# A nanobody against a bacterial PC4 domain protein

The binder covers a patch of β-strands in the N-terminal half of the target, together with neighbouring loops. The target is a transcriptional coactivator p15 (PC4) C-terminal domain-containing protein from Bacillota, and the binder is a nanobody (VHH).

Target sequence: MPEIKYEITEHLGVISETARGWTREVNMISWNGREPKVDIRDWSPEHDKMSKGLTFTKDELVELTKIVEKL

Starting nanobody: QVQLVESGGGVVQAGGSLRLSCAASGSISNAFMVAWYRQAPGNVRRLVAAIKGPLGFTNYEDSVRGRFTISRDNAENTVSLQMNSLKPEDTAIYYCNVKFAGRGITGVPESWGQGTQVTVSS

Predicted starting complex, target first:
């Protein structure tokens, strides 16, 4: 049994389908009861499995936005 | 917890159509995923169709793609499945599922309906 607990406290959106029903999503996730952070990762078609992903503070996302808007 | 009740199942000839409806006892506007599953005799319950996220990304099992359409109506708190060009292989109990965001519950809180039978005769 997994020992890690998570709560999806807010679903922000789906960026894309990455593979046959897997979705790349932006969520607010609380890991093991900690303060929710922005989380970007892929979720299975039934939303019962997850890929590895990245978490971001809000400040990190602001900086990311500045970088990507140069594209 | 939100209760889900399916309707619209029945017996239909191959090639026919049915529309399943799933009525929720409360708001589903904050549900980030709505889905239909089905379970044929002797088989595990499998995902048929889903809508994920606020912009409505849809996914379908390969065998129903192009024949079935999932939809949701947040104002009416309903989820629907339009099933066209039905085949005997579509015979199953169909279940509605809804997933929510929320604090205080590990993982993803969800609700299931009790199911509605669809039988497609040749």
């Amino acid at each position: 049994m997994p020992e890690i607990k998570y709560e999806i406290t807010e679903h922000l959106g789906v960026i894309s389908e990455t593979a046959r029903g897997w979705t790349r999503e932006v969520n607010m996730i609380s890991w093991n009861g900690r303060e929710p952070k922005v989380d970007i990762r892929d979720w299975s078609p039934e939303h019962d499995k997850m890929s590895k992903g990245l978490t971001f503070t809000k400040d990190e996302l602001v900086e990311l936005t500045k970088i990507v808007e140069k594209l | 917890q939100v209760q889900l009740v399916e309707s619209g199942g029945g017996v239909v000839q191959a090639g026919g159509s049915l529309r399943l409806s799933c009525a929720a006892s409360g708001s589903i506007s904050n549900a980030f995923m709505v889905a239909w599953y089905r379970q044929a005799p002797g088989n595990v319950r499998r995902l048929v169709a889903a809508i994920k996220g606020p912009l409505g990304f849809t996914n379908y099992e390969d065998s129903v793609r192009g024949r079935f359409t999932i939809s949701r109506d947040n104002a009416e708190n309903t989820v629907s499945l339009q099933m066209n060009s039905l085949k005997p292989e579509d015979t199953a109990i169909y279940y509605c599922n809804v997933k929510f965001a929320g604090r205080g519950i590990t993982g993803v809180p969800e609700s299931w309906g009790q199911g509605t039978q669809v039988t497609v005769s040749s």

All structures and binding effects here are computed by a model, not measured. Residues are numbered sequentially along each chain, not by an antibody scheme, and belong to the binder unless called the target's. Each trial makes replacements in the reference, the best design so far, and is compared with it.

## Trial 1: F32→I/T106→D

Q: F32 in CDR1 rests against target H11 and H47, and T106 in CDR3 against target K5. What does F32→I/T106→D do?

A: The variant is predicted to bind better and becomes the reference. I32 keeps both histidine contacts and adds target I8, plausibly a better hydrophobic fit. D106 leaves target K5 and lies near the like-charged target E3, which is no obvious advantage. Neither replacement can be credited alone.

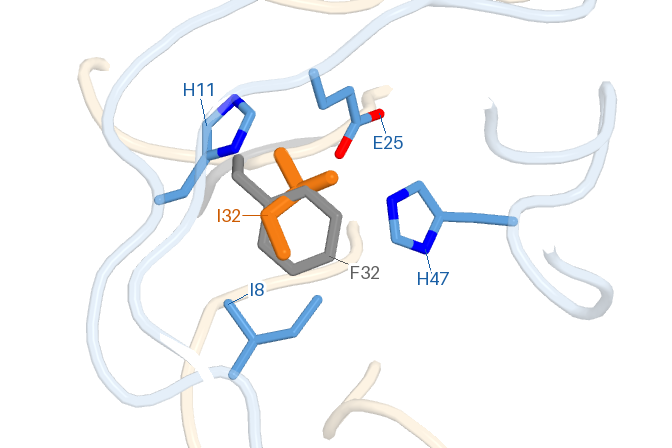
F32→I beside target I8, H11 and H47, with the old side chain gray, the new one orange and target residues blue. Each close-up shows one of several predicted models, with close polar atoms joined by dashes; the text counts only contacts that most of the models share.

## Trial 2: K52→P/F57→W

Q: In CDR2, K52 hydrogen-bonds to target T23 and the backbone of target G21, W43 and S44, while F57 covers target V14, I15 and S16. How does K52→P/F57→W fare?

A: It is predicted to bind far worse, and the model finds no reliable placement. Proline cannot donate lysine's hydrogen bonds, a likely cause, though tryptophan's bulk may contribute.

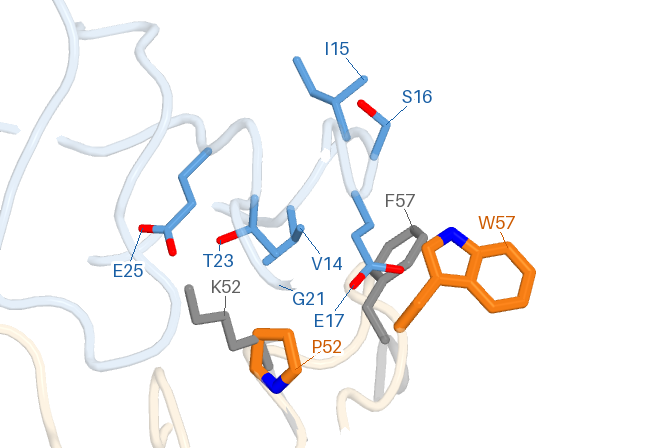
K52→P/F57→W laid onto the earlier design's pose, near target V14, I15, G21 and T23.

## Trial 3: K52→Q/R103→Y

Q: K52 bonds to the target backbone, and R103 in CDR3 touches target E7. What follows from K52→Q/R103→Y?

A: Predicted binding is far worse, and the bound arrangement is uncertain. Glutamine, shorter and neutral, probably cannot stand in for lysine's charged tip, although the tyrosine may share the blame.

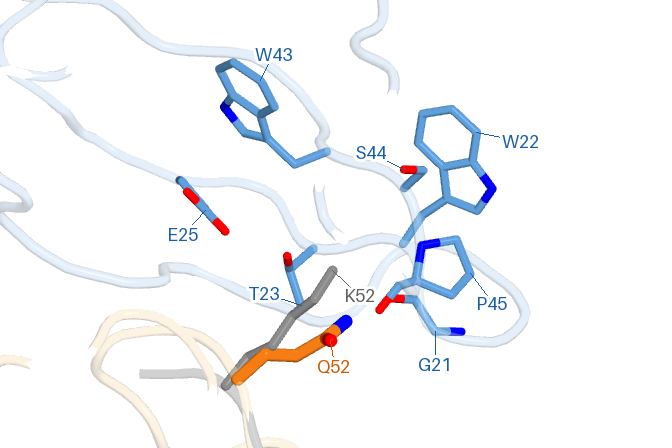
K52→Q laid onto the earlier design's pose, near target G21, T23, W43 and S44.

## Trial 4: P54→D

Q: P54 in CDR2 has no consistent contact with the target. What is the effect of P54→D?

A: This design is predicted to bind better and is carried forward. D54 makes no lasting contact either, so the contacts do not explain the gain.

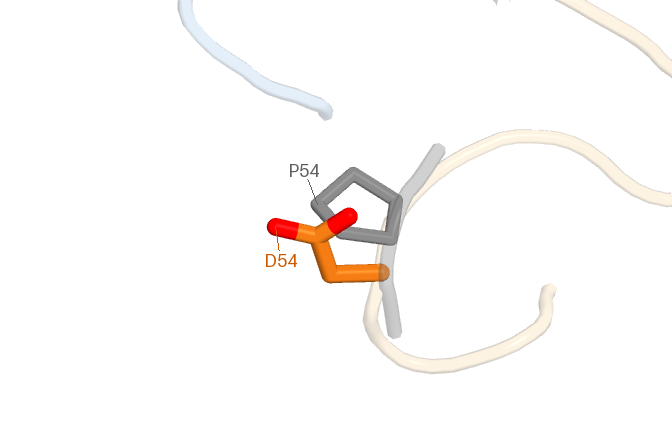
P54→D, with no target residue close enough to draw.

## Trial 5: M33→H/R103→K

Q: M33 in CDR1 lies against target E46, and R103 forms a salt bridge with target E7. What comes of M33→H/R103→K?

A: The pair is predicted to bind far worse. H33 hydrogen-bonds to the backbone of target P45, K103 only grazes target E7, and K99 trades target H47 for the backbone of target E46. The new hydrogen bonds apparently do not repay the lost packing and salt bridge.

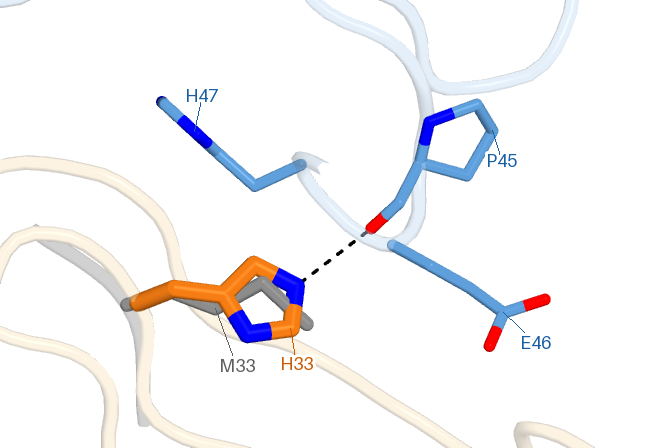
M33→H beside target P45, E46 and H47.

## Trial 6: G104→R

Q: G104 in CDR3 has no regular partner on the target. How does G104→R compare?

A: Predicted binding is about the same, so the reference stays. R104 brushes target Y6 and E7. I105 and D106 gain contacts while I32, F57 and K99 lose some, and these shifts may cancel.

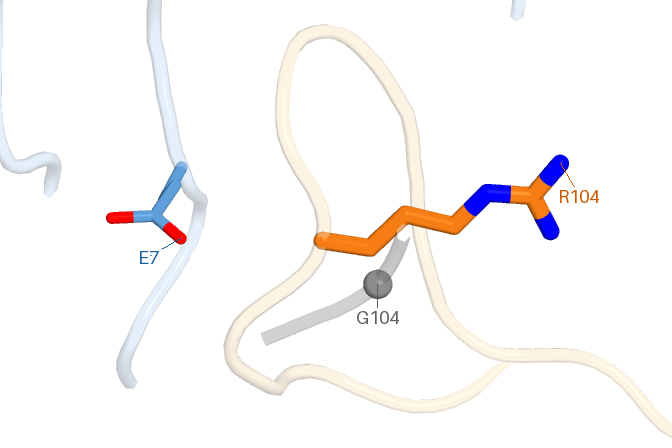
G104→R beside target E7.

## Trial 7: I32→F/M33→I

Q: I32 touches target I8, H11 and H47, and M33 touches target E46. What happens with I32→F/M33→I?

A: The variant is predicted to bind far worse. F32 loses target I8, and I33 meets target H47 in place of E46. Both positions stay hydrophobic, which suggests that shape matters at one or both.

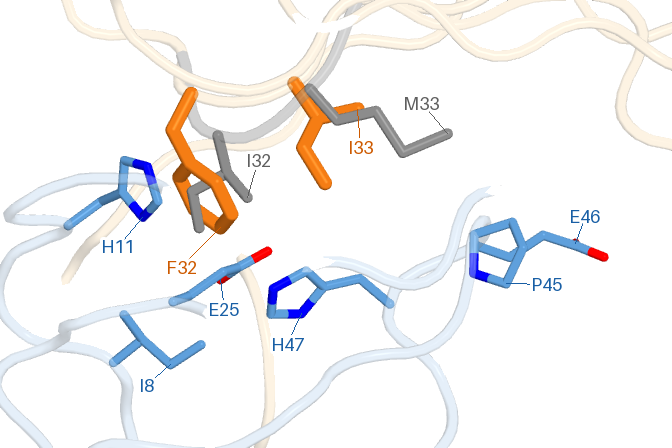
I32→F/M33→I beside target I8, H11, E46 and H47.

## Trial 8: G102→T/G107→Y

Q: In CDR3, G102 shares a backbone hydrogen bond with target I8, and G107 skims target Y6. What does G102→T/G107→Y bring?

A: Binding is predicted to be far worse. T102 keeps the backbone bond and adds side-chain bonding to target I8, while Y107 finds no stable partner. The loop may need glycine's flexibility at either position.

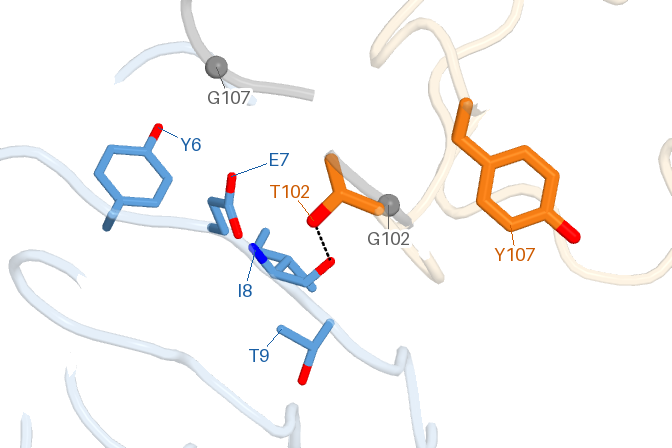
G102→T/G107→Y beside target Y6, E7, I8 and T9.

## Trial 9: S29→A

Q: S29 in CDR1 makes no persistent target contact. What does S29→A do?

A: It is predicted to bind about as well and is not kept. A29 is equally unengaged, so the hydroxyl seems dispensable.

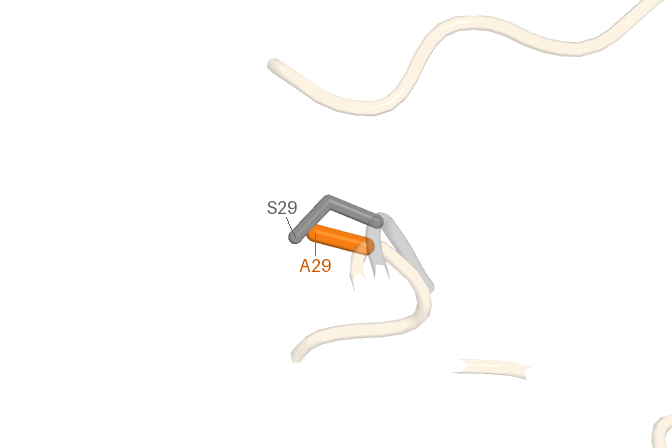
S29→A, with no target residue near enough to show.

## Trial 10: F57→Y

Q: F57 lies along the target strand from V14 to E17. How does F57→Y fare?

A: Predicted binding hardly changes, and F57 stays. Y57 covers much the same stretch and hydrogen-bonds to the backbone of target I15. That bond may only repay the cost of taking the hydroxyl out of water.

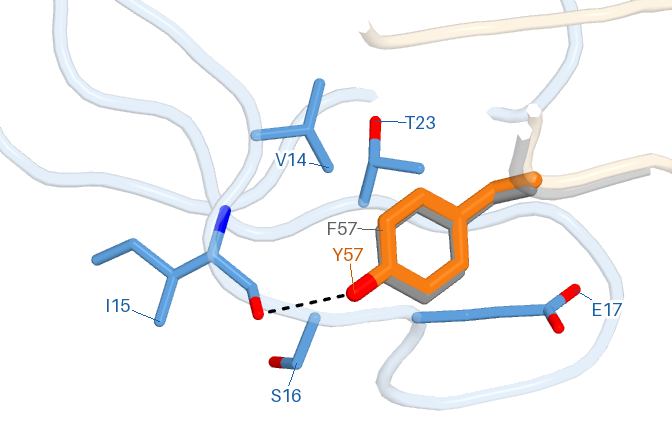
F57→Y beside target V14, I15, S16 and E17.

## Trial 11: I32→T/N59→V

Q: I32 sits among target I8, H11 and H47, and N59 in CDR2 touches target G21. What follows from I32→T/N59→V?

A: This design is predicted to bind far worse, with no dependable bound structure. Threonine brings polarity to a packing site and valine removes an amide, and either could be responsible.

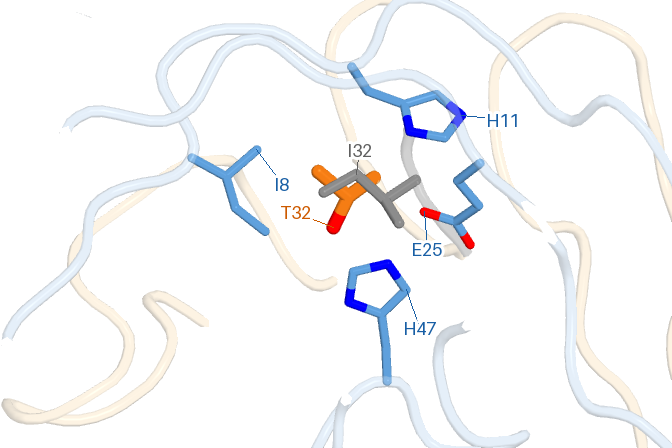
I32→T beside target I8, H11 and H47.

## Trial 12: G102→Y

Q: G102 pairs its backbone with that of target I8. What is the effect of G102→Y?

A: It is predicted to bind worse. The backbone bond survives, so the contacts offer no explanation, but a side chain here may strain the loop.

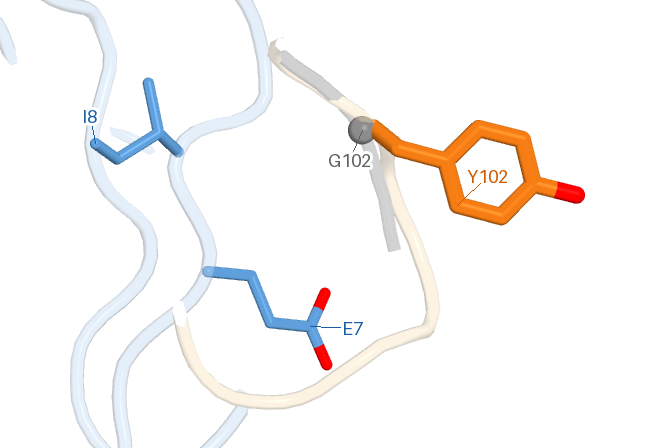
G102→Y beside target E7 and I8.

## Trial 13: F57→I/G102→E

Q: F57 spans target V14 to E17, and G102 bonds to target I8. What happens with F57→I/G102→E?

A: The model predicts far worse binding. I57 gives up target V14 and I15 and meets target T23, while E102 keeps the backbone bond. Losing the flat ring may hurt, as may replacing glycine with an acid beside an acidic strand.

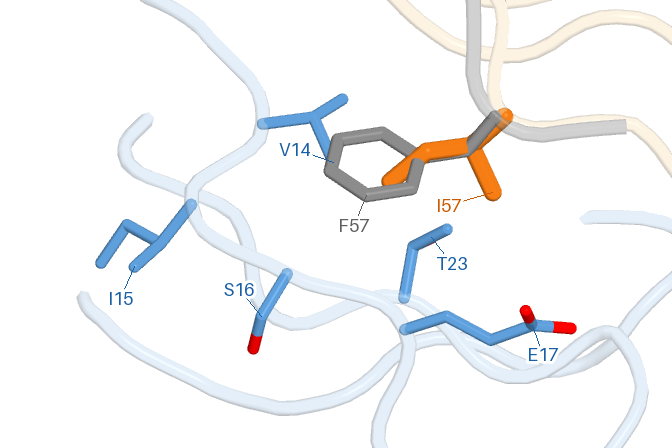
F57→I beside target V14, I15, S16, E17 and T23.

## Trial 14: K52→V

Q: K52 hydrogen-bonds to target G21, T23 and S44 and leans on target P45. What comes of K52→V?

A: This replacement alone is predicted to bind far worse, leaving no trustworthy placement. Every variant lacking K52 behaves this way, suggesting that its long reach and charged amine anchor the binder to the target's backbone carbonyls.

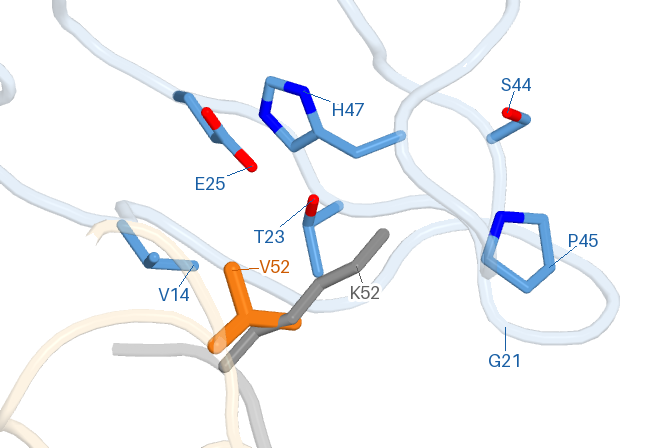
K52→V beside target G21, T23, S44 and P45.

## Trial 15: L55→R/P109→A

Q: Neither L55 in CDR2 nor P109 in CDR3 stays in touch with the target. How does L55→R/P109→A compare?

A: It is predicted to bind better and becomes the reference. Neither new residue holds a contact, but A101 gains target T9, and D106 gains target D48 and a backbone hydrogen bond to target Y6. Removing proline might let CDR3 settle, or arginine might suit the acidic target; the trial cannot separate them.

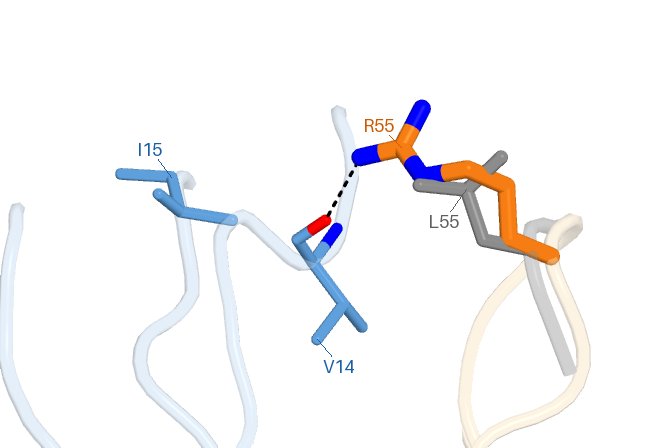
L55→R near target V14 and I15.

## Trial 16: A101→D/G102→P

Q: A101 in CDR3 nestles against target I8, T9 and E10, beside G102's backbone bond. What does A101→D/G102→P do?

A: The variant is predicted to bind far worse. D101 shifts to target H11, P102 takes over alanine's contacts, and D106 loses target Y6 and D48. Proline has no backbone NH, and the bond to target I8 disappears. This probably disturbs the pairing, though the added negative charge may also count.

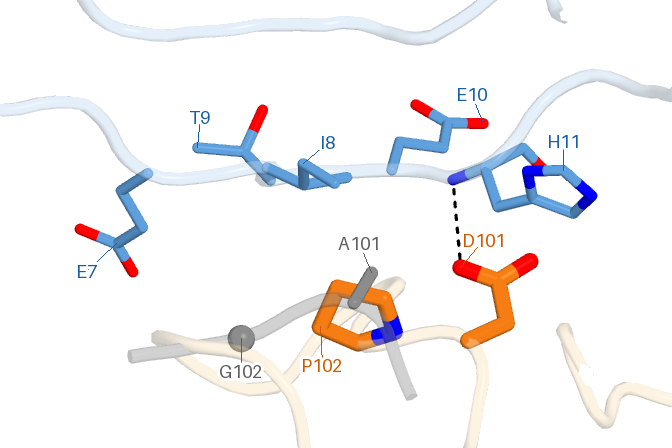
A101→D/G102→P beside target I8, T9, E10 and H11.

## Trial 17: I32→T

Q: I32 contacts target I8, H11 and H47. How does I32→T fare by itself?

A: Predicted binding is far worse. T32 keeps the histidines but loses target I8, and F57, K99 and A101 also shed contacts, despite gains at G107 and V108. Threonine is probably too small or too polar.

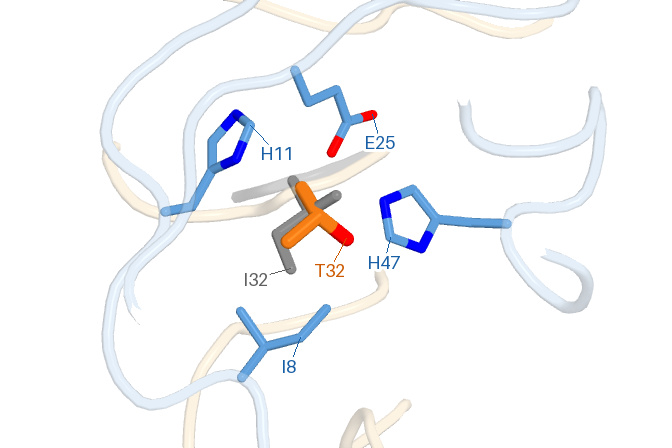
I32→T beside target I8, H11, E25 and H47.

## Trial 18: I32→V/G107→S

Q: I32 reaches target I8, H11 and H47, and G107 now shares a backbone bond with target I8. What follows from I32→V/G107→S?

A: This pair is predicted to bind far worse. Both positions lose target I8. Valine may be too short despite being hydrophobic, but serine could also disturb CDR3.

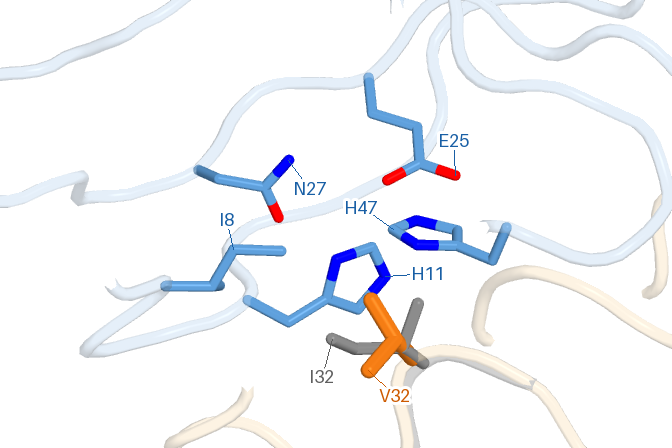
I32→V beside target I8, H11 and H47.

## Trial 19: A101→V

Q: A101 fits against target I8, T9 and E10. What is the effect of A101→V?

A: It is predicted to bind worse. V101 keeps those contacts and adds target H11, and R55 bonds to the backbone of target I15. These additions do not explain the loss, but the branched side chain may crowd the strand.

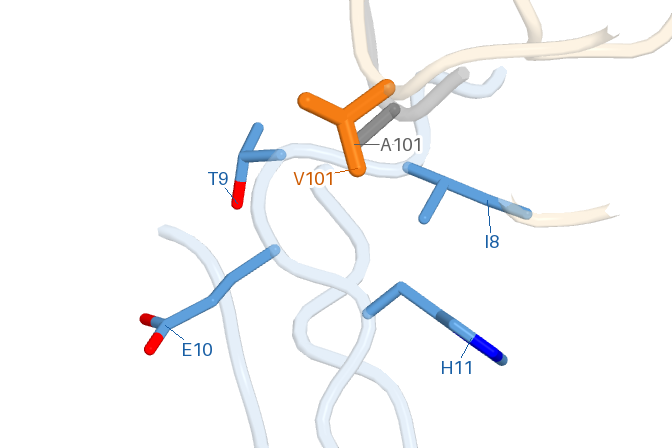
A101→V beside target I8, T9, E10 and H11.

## The resulting design

The best design comes from trial 15, carries F32→I/P54→D/L55→R/T106→D/P109→A, and is predicted to bind far better than the start, with a confidently modelled interface.

Final nanobody: QVQLVESGGGVVQAGGSLRLSCAASGSISNAIMVAWYRQAPGNVRRLVAAIKGDRGFTNYEDSVRGRFTISRDNAENTVSLQMNSLKPEDTAIYYCNVKFAGRGIDGVAESWGQGTQVTVSS

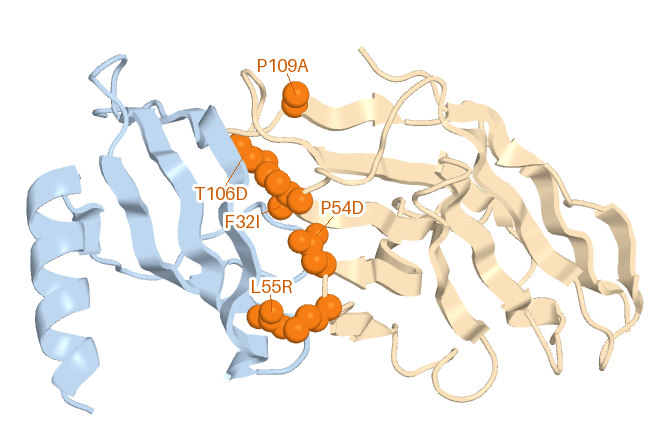
The final complex, with the target pale blue, the binder pale orange and side chains that differ from the start as orange spheres.

## What this target wants

The predictions favor lysine at binder position 52, bonding to target T23 and nearby backbone, and isoleucine at 32, reaching target I8 as well as H11 and H47. Along the target strand from Y6 to E10, they favor small CDR3 residues: alanine at 101, glycine at 102 and probably glycine at 107. Position 57 accepts phenylalanine or tyrosine over target V14 to E17.

The best design also keeps M33, Y37 and L47 against target E46, and R103 paired with target E7, though none is tested alone. Gains come with D54 and with R55 and A109 together, so positions without direct contact matter too.

The predictions argue against replacing K52, shrinking I32 or enlarging 101 or 102, even where the change adds a contact.